The starting design is a 67-residue minibinder that rests its first and third helices against a mostly helical patch of its target, an HTH luxR-type domain-containing protein from Nocardioidaceae.

Target sequence: MRITIIDHHLLFADSLALTLEQEGYLATAIRFDPSDVSMAAVLAAALRSAGRLVLLEQDLGRVGDGIRLVAPLTASGASVVLLTESLDRALWGEALRQGAKHVLHKTCSVSEVAHTARRIHQGLPLMPQAQREALMAEALDRRDEEYLLRSRLARLTTCESEVLEALMKGAQVREIARSRVVVEATVRSQIKSILAKLEMRSQVSVVCAAYRVGWQPRD

Starting binder sequence: MSRREQDERKLKFIVSVVKKSGGSLSEREAYRLVRSEDFDDIVAFLMDNPDDPDAIAAFLRRAADDD

Computed backbone of the complex, before any changes:
């Protein structure tokens, strides 16, 4: 079985390839400059690879989130194993929903990666079906929550969006009032409107939610 | 790596993207796209426009005609 490794940490990728080669696999790491390549270019390079198994790093640094490669690589006929430093069950579930065969935490040993490759090659199960389904359900719940949040954020007025952006930058109510040439009561009324529209109780919750979905003011 | 294996991988990707967008592509058209010197640009376009079937169809028709 031929193995392709996609990881912007080239020394790690090379070391992993060497260990897998010692176990009798043909393993190669895709070479790319993470400062000068797009996600599309990484996918194009991976599509040129004959690897039936792809070991894919979730965090590709400046290139972006490697989870975007799971679906297209699966559609191309590859078996994908995602490597991640995250313990977020919704992230693990999303990789599985996109078609990944397995997810491994990046602190796992190279021996554990090699074991996973052997089980995929043999067609053996990697995790209980109930666990797989639970992870995928958590991913769908997260997606639904984020969709609702984005739709509520889209209802903010231009003024409310500017206030939220200032809150995200750490501005205090007094600073926002000064900058907008209004009294603090006006700013607090705007914040109350934001809380009501987002169905949230606190400025902290609103700011955290906005960061979580990558919200940008009006665009 | 064999050219046949590369072409098969690329073909599966192209067909999957077109099918997901609700379009269709003849085998001849798909093969021309896979063999294109502009394959990397085709990949970039498809990744950037995953849910626009009219844009996909127009782009792929143009890309298939001159190679």
């Amino acid at each position: 079985m031929r193995i392709t490794i996609i990881d912007h940490h080239l020394l790690f990728a090379d070391s992993l390839a060497l260990t897998l080669e010692q176990e009798g696999y043909l393993a190669t790491a895709i070479r790319f400059d993470p400062s000068d390549v797009s996600m599309a270019a990484v996918l194009a390079a991976a599509l040129r690879s004959a690897g039936r198994l792809v070991l894919l790093e979730q965090d590709l640094g400046r290139v972006g989130d490697g989870i975007r490669l799971v679906a297209p690589l699966t559609a191309s006929g590859a078996s994908v194993v995602l490597l991640t430093e995250s313990l977020d069950r919704a992230l693990w579930g999303e990789a599985l929903r996109q078609g990944a065969k397995h997810v491994l935490h990046k602190t796992c040993s190279v021996s554990e990666v090699a074991h996973t490759a052997r089980r995929i090659h043999q067609g053996l199960p990697l995790m209980p079906q109930a666990q797989r389904e639970a992870l995928m359900a958590e991913a769908l719940d997260r997606r639904d929550e984020e969709y609702l949040l984005r739709s509520r954020l889209a209802r903010l007025t231009t003024c409310e969006s500017e206030v939220l952006e200032a809150l995200m930058k750490g501005a205090q109510v007094r600073e926002i009032a000064r900058s907008r040439v209004v009294v603090e009561a006006t700013v607090r009324s705007q914040i109350k409107s934001i809380l009501a529209k987002l169905e949230m109780r606190s400025q902290v919750s609103v700011v955290c939610a906005a960061y979580r979905v990558g919200w940008q003011p009006r665009d | 790596m064999s050219r046949r294996e590369q072409d098969e991988r690329k073909l599966k990707f192209i067909v999957s993207v077109v099918k997901k967008s609700g379009g269709s592509l003849s085998e001849r058209e798909a093969y021309r796209l896979v063999r294109s010197e502009d394959f990397d640009d085709i990949v970039a376009f498809l990744m950037d426009n995953p849910d626009d079937p009219d844009a996909i169809a127009a782009f792929l028709r143009r890309a298939a005609d001159d190679d």

The binder's Phe13, Phe39, Val43 and Met47 cover a hydrophobic surface that includes target Met39, Ala40, Leu43, Leu47 and Pro72. Binder Arg9 hydrogen-bonds to the target backbone, while binder Asp40 forms a salt bridge with target Arg48, which also lies against binder Lys10. All structures and effects described here are predictions from models, and none has been checked by experiment.

Does combining the binder edits Glu5→Val, Lys10→Gln and Met47→Asp weaken or strengthen binding to the target? It weakens predicted binding, so the starting design remains the parent sequence, the best so far and the basis for the next step. Before the edits, Glu5 grazes target Arg2 and Ala50, Lys10 touches target Arg48, and Met47 covers target Met39, Ala40 and Leu43. Afterward, the binder cannot be placed reliably. A carboxylate on that hydrophobic patch is a plausible cause, but the three edits cannot be judged separately.

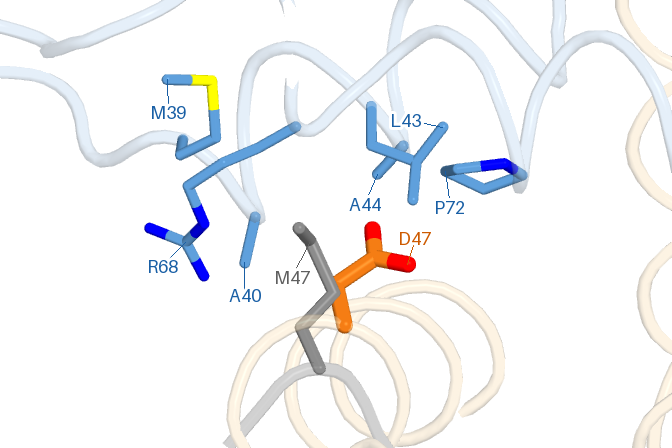
Binder Met47→Asp is overlaid on the parent's pose, with the old side chain gray, the new one orange, and target residues including Met39, Ala40 and Leu43 blue. Only one of the repeated predictions is pictured each time, with dashes for its possible hydrogen bonds; some don't hold up in repeat predictions, and the text doesn't count them.

Can you say whether Lys10→Met hurts or helps binding? It helps, by prediction, and is carried forward. Lysine holds its positive charge close to that of target Arg48. Methionine keeps the contact with Arg48 and adds one with target Leu47, so the gain may come largely from relieving charge repulsion.

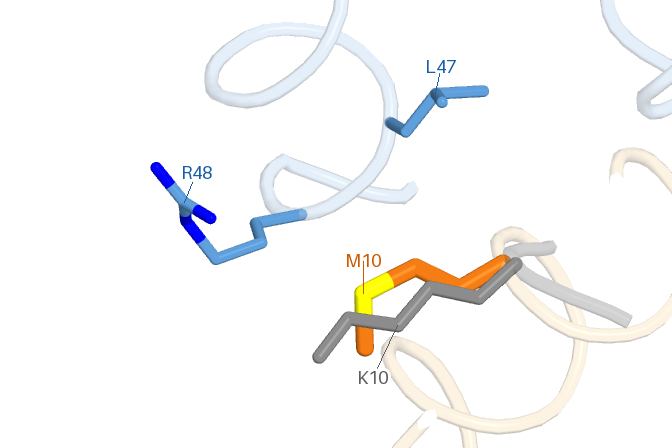
Binder Lys10→Met is shown beside target Leu47 and Arg48.

Put plainly, does Arg9→Lys help or harm binding? It helps modelled binding and joins the parent sequence. Arginine lies against target Leu47, Ser76 and Ala78 and hydrogen-bonds to the backbone of Gly51 and Ser76. Lysine still touches Leu47 and Ser76, but bonds to the backbone of target Ala46, Ser49 and Gly51 and to the Ser49 side chain. Its compact amino group probably suits the carbonyls exposed where this target helix ends. Elsewhere, binder Phe13 gains contact with Ser76, while binder Met1 and Gln6 lose target Ser49 and Arg48, respectively.

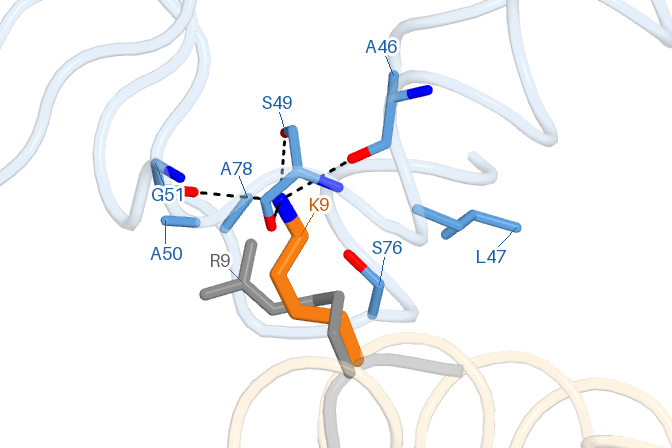
Binder Arg9→Lys is shown with target Ala46, Leu47, Ser49, Gly51 and Ser76.

Does Phe13→Asn weaken or strengthen binding? It weakens predicted binding greatly and is dropped. The phenylalanine ring rests on target Leu47, Pro72 and Ser76, whereas the asparagine variant has no dependable bound arrangement. A small polar amide presumably cannot replace a broad ring on this largely nonpolar surface.

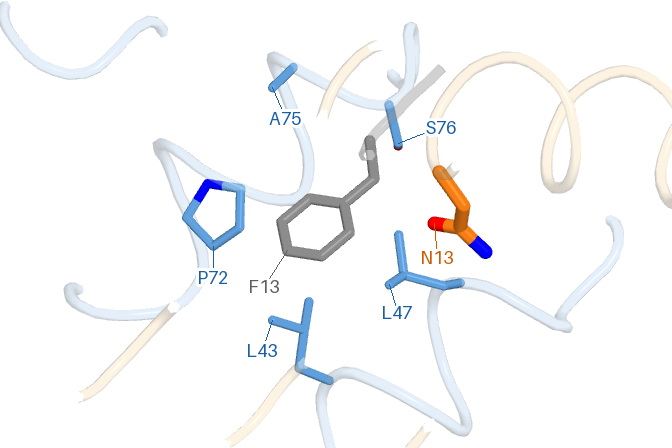
Binder Phe13→Asn is overlaid on the parent's pose near target Leu43, Leu47, Pro72 and Ser76.

Would you say Phe13→Thr hurts or helps binding? It hurts badly in the model, and Phe13 stays. The ring's contacts with target Leu47, Pro72 and Ser76 again give way to an uncertain placement. Threonine offers a methyl group, but is probably too short to span the two target helices that the ring touches.

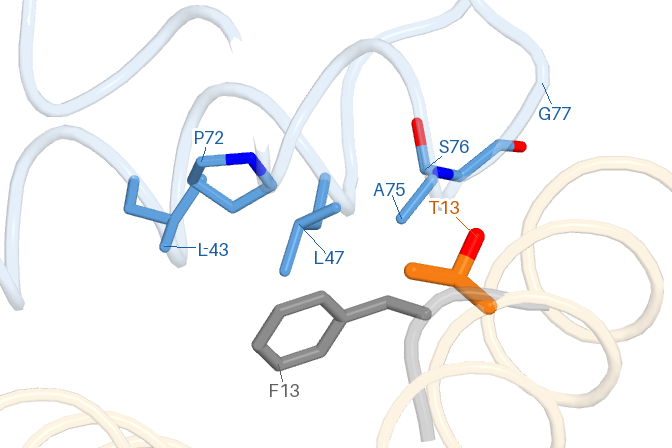
Binder Phe13→Thr is overlaid on the parent's pose near target Leu47, Pro72, Ala75 and Ser76.

In plain terms, does Met10→Leu help or harm binding? It harms computed binding severely and is discarded. Methionine lies along target Leu47 and Arg48, but with leucine the model finds no convincing way to seat the binder. Both residues are hydrophobic and similar in size, which points to shape: a branched side chain may not fit where a slender, flexible one does.

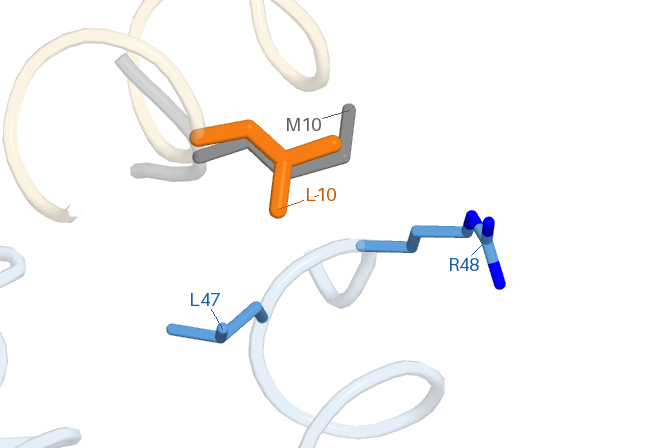
Binder Met10→Leu is shown beside target Leu47 and Arg48.

Does Glu5→Asp weaken or strengthen binding? Neither; predicted binding is about steady, and the parent sequence keeps Glu5. Neither side chain holds a lasting contact with the target here, so shortening the acid appears to have little to disturb.

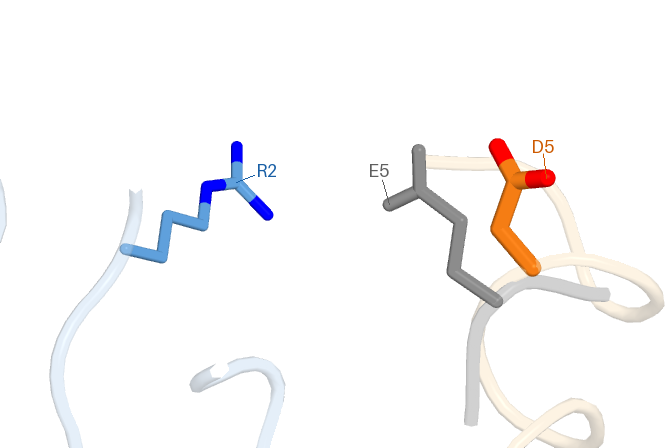
Binder Glu5→Asp is shown with target Arg2.

Can you say whether Lys9→Met hurts or helps binding? Neither, as modelled, so Lys9 stays. Methionine gives up the hydrogen bonds to target Ala46, Ser49 and Gly51, keeps contact with Leu47 and Ser76, and adds Ala50 and Ala78. Binder Met1 also picks up target Arg2, while binder Phe13 loses target Ser76. Extra nonpolar packing may offset the missing bonds, suggesting that position 9 does not require a charge.

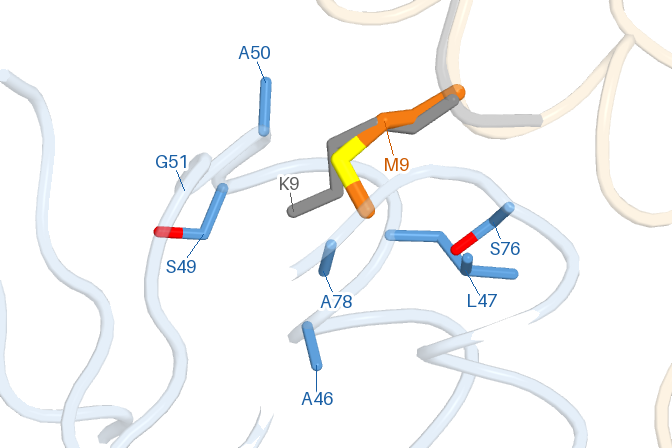
Binder Lys9→Met is shown with target Leu47, Ser49, Ala50, Gly51, Ser76 and Ala78.

Simply put, does Met47→Arg help or harm binding? It does great harm to predicted binding and is not kept. Methionine sits on target Met39, Ala40 and Leu43, while the arginine variant cannot be positioned with confidence. Those nonpolar side chains offer a charged group no partner, which could explain the trouble with both arginine and the earlier aspartate-containing variant.

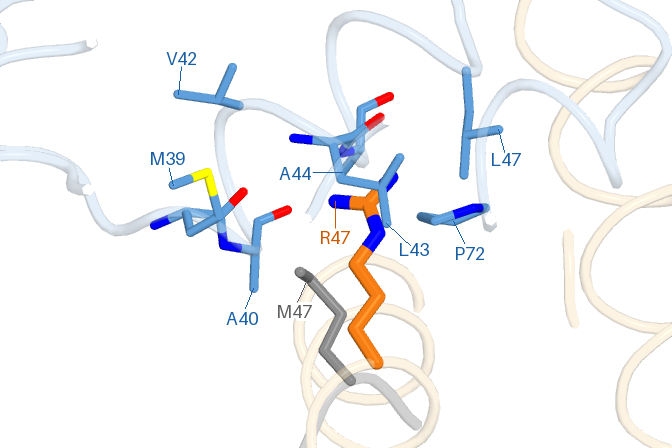
Binder Met47→Arg is overlaid on the parent's pose near target Met39, Ala40 and Leu43.

Does Asp40→Asn weaken or strengthen binding? It weakens computed binding, so Asp40 remains. The salt bridge to target Arg48 becomes a hydrogen bond to the same residue. Because the two side chains have nearly the same shape, the loss probably reflects the missing attraction between opposite charges.

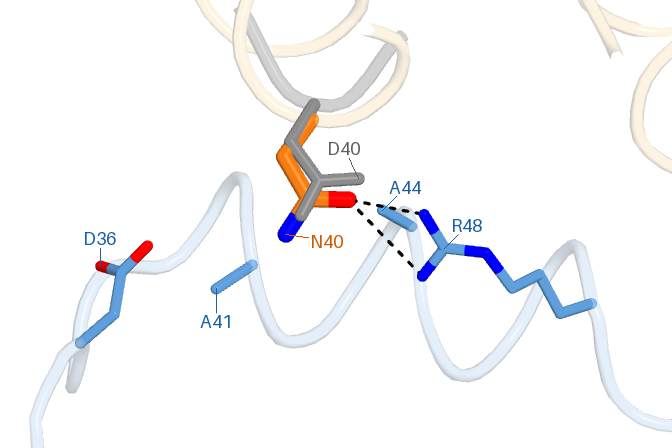
Binder Asp40→Asn is shown with target Ala44 and Arg48.

Would you say Phe13→Tyr hurts or helps binding? It is predicted to help and enters the parent sequence. Both rings rest on target Leu47, Pro72 and Ser76. Tyrosine preserves the aromatic surface that asparagine and threonine lack, but the unchanged contacts do not explain why its hydroxyl is an advantage.

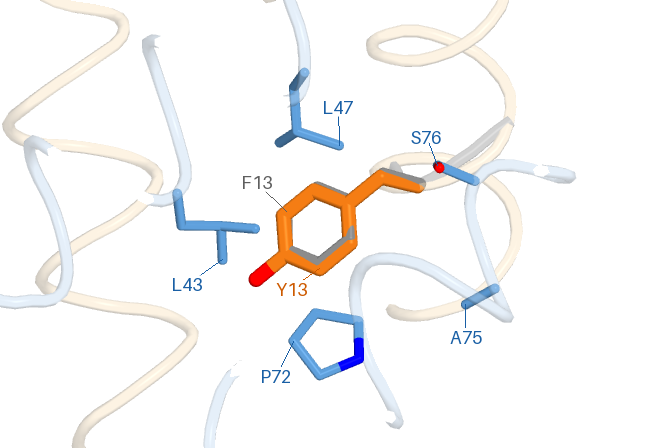
Binder Phe13→Tyr is shown with target Leu43, Leu47, Pro72 and Ser76.

Put plainly, does Met10→Ile help or harm binding? It harms modelled binding severely and is set aside. With isoleucine in place of the methionine that touches target Leu47 and Arg48, no trustworthy complex emerges. This echoes leucine and supports the inference that branched side chains fit poorly here.

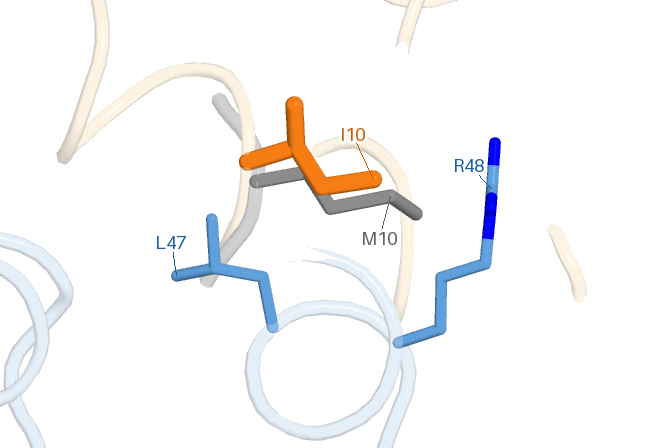
Binder Met10→Ile is shown beside target Leu47 and Arg48.

Does Met10→Gly weaken or strengthen binding? It strengthens predicted binding and is carried forward. Methionine's packing against target Leu47 and Arg48 shrinks to a faint touch on Leu47. Binder Met1 gains target Ser49 and binder Val43 gains target Ala44, although binder Lys9 loses its bond to the target's Ala46 backbone. Methionine's contacts thus seem dispensable. The site may be cramped, tolerating a flexible chain but letting the proteins settle together better with none.

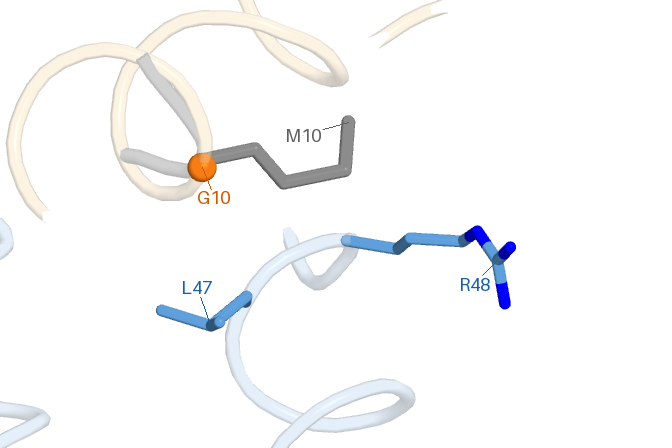
Binder Met10→Gly is shown beside target Leu47 and Arg48.

Can you say whether Lys9→Gln, Ser24→Lys and Pro50→Glu together hurt or help binding? They help in the model, and all three join the parent sequence. Glutamine keeps lysine's contacts with target Leu47 and Ser76 and its bond to the Gly51 backbone, loses the bonds to Ser49, and adds packing against Ala50. Binder positions 24 and 50 lie in loops, with no persistent target contact before or after. Binder Met1 gains target Arg2, while binder Glu5 loses a salt bridge to that arginine and binder Val43 loses target Ala44. These mixed changes offer no clear explanation, and no single edit can take the credit.

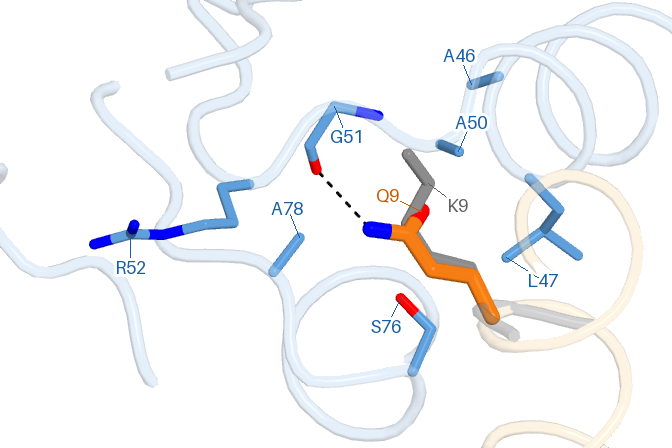
Binder Lys9→Gln is shown with target Leu47, Ala50, Gly51 and Ser76.

In plain terms, does Tyr13→Phe now help or harm binding? It harms predicted binding, so Tyr13 stays. Both rings contact target Leu43, Leu47 and Pro72, but here only tyrosine reaches Ser76. Binder Phe39 also gains target Arg48, and binder Val43 trades target Ala40 for Ala44. Tyrosine's extra reach may matter, though it was also preferred earlier, when both rings touched Ser76.

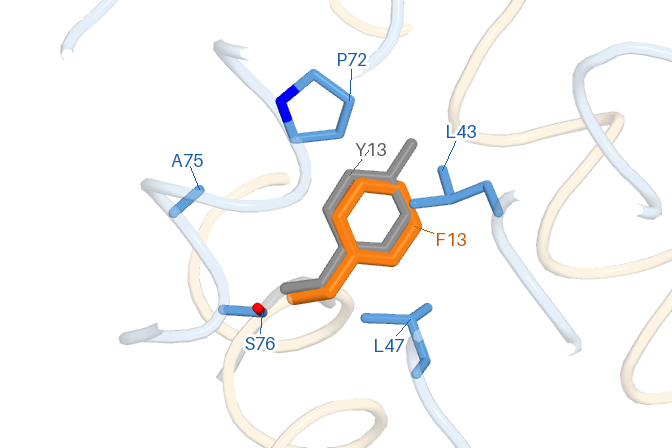
Binder Tyr13→Phe is shown with target Leu43, Leu47, Pro72 and Ser76.

Does Gln9→Thr weaken or strengthen binding? It weakens modelled binding sharply, and Gln9 is retained. Threonine still touches target Ala50 and forms a hydrogen bond to the Leu47 backbone, but loses glutamine's packing against Leu47 and Ser76 and its bond to Gly51. Binder Met1 also loses target Ser49. Arginine, lysine, methionine and glutamine all reach Ser76 from this position, so threonine is probably too short.

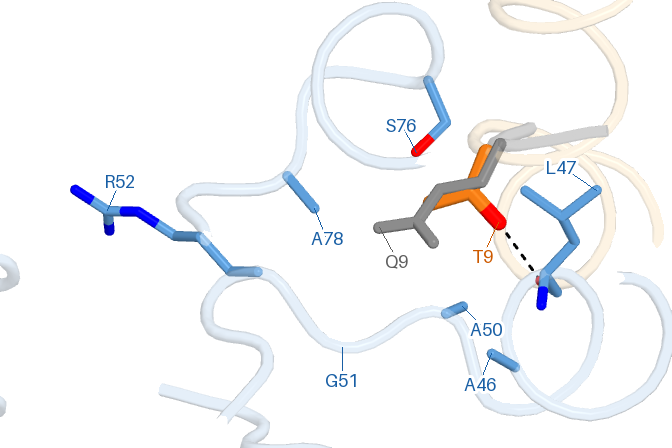
Binder Gln9→Thr is shown with target Leu47, Ala50, Gly51 and Ser76.

Would you say Glu5→Arg hurts or helps binding? Neither; computed binding is about the same, and the parent sequence stands. Glutamate only brushes target Ala50, while arginine brings a positive charge near target Arg2. The lack of a clear penalty suggests a peripheral position where water can screen the charges.

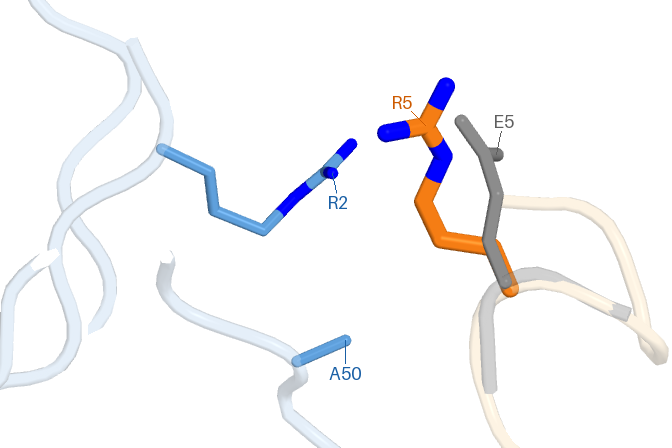
Binder Glu5→Arg is shown with target Arg2 and Ala50.

The best design overall has this sequence: MSRREQDEQGLKYIVSVVKKSGGKLSEREAYRLVRSEDFDDIVAFLMDNEDDPDAIAAFLRRAADDD

It differs from the start by Arg9→Gln, Lys10→Gly, Phe13→Tyr, Ser24→Lys and Pro50→Glu. It is predicted to bind far better than the starting design, and its interface is modelled with confidence.

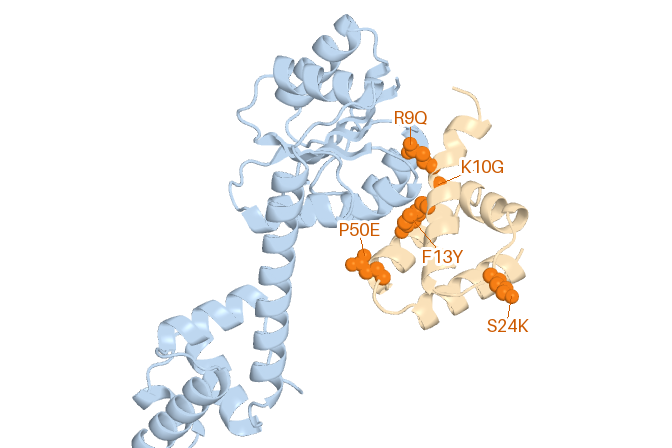
The whole final complex is shown with the target pale blue, the binder pale orange, and side chains that differ from the start as orange spheres.

The predictions favor a binder that covers the target's hydrophobic surface around Leu43 and Leu47 with two helices. On the first, position 13 needs an aromatic ring, preferably tyrosine, reaching across to target Pro72 and Ser76. Position 9 favors a long side chain beside the target's Ala50–Gly51 loop: lysine and methionine both serve, and glutamine appears in the best combination. Position 10 does best as glycine, with methionine the next choice. Binder Met1 and Lys12 add flanking contacts whose importance is untested, while position 5 tolerates either charge.

On the third helix, the predictions favor a negative charge at position 40 to pair with target Arg48, and a nonpolar methionine at 47 against target Met39, Ala40 and Leu43. Binder Phe39 and Val43, never varied, complete the hydrophobic face. The choices to avoid are a short side chain at 9, a branched side chain or lysine at 10, a small polar residue at 13, loss of the charge at 40, and a charged residue at 47.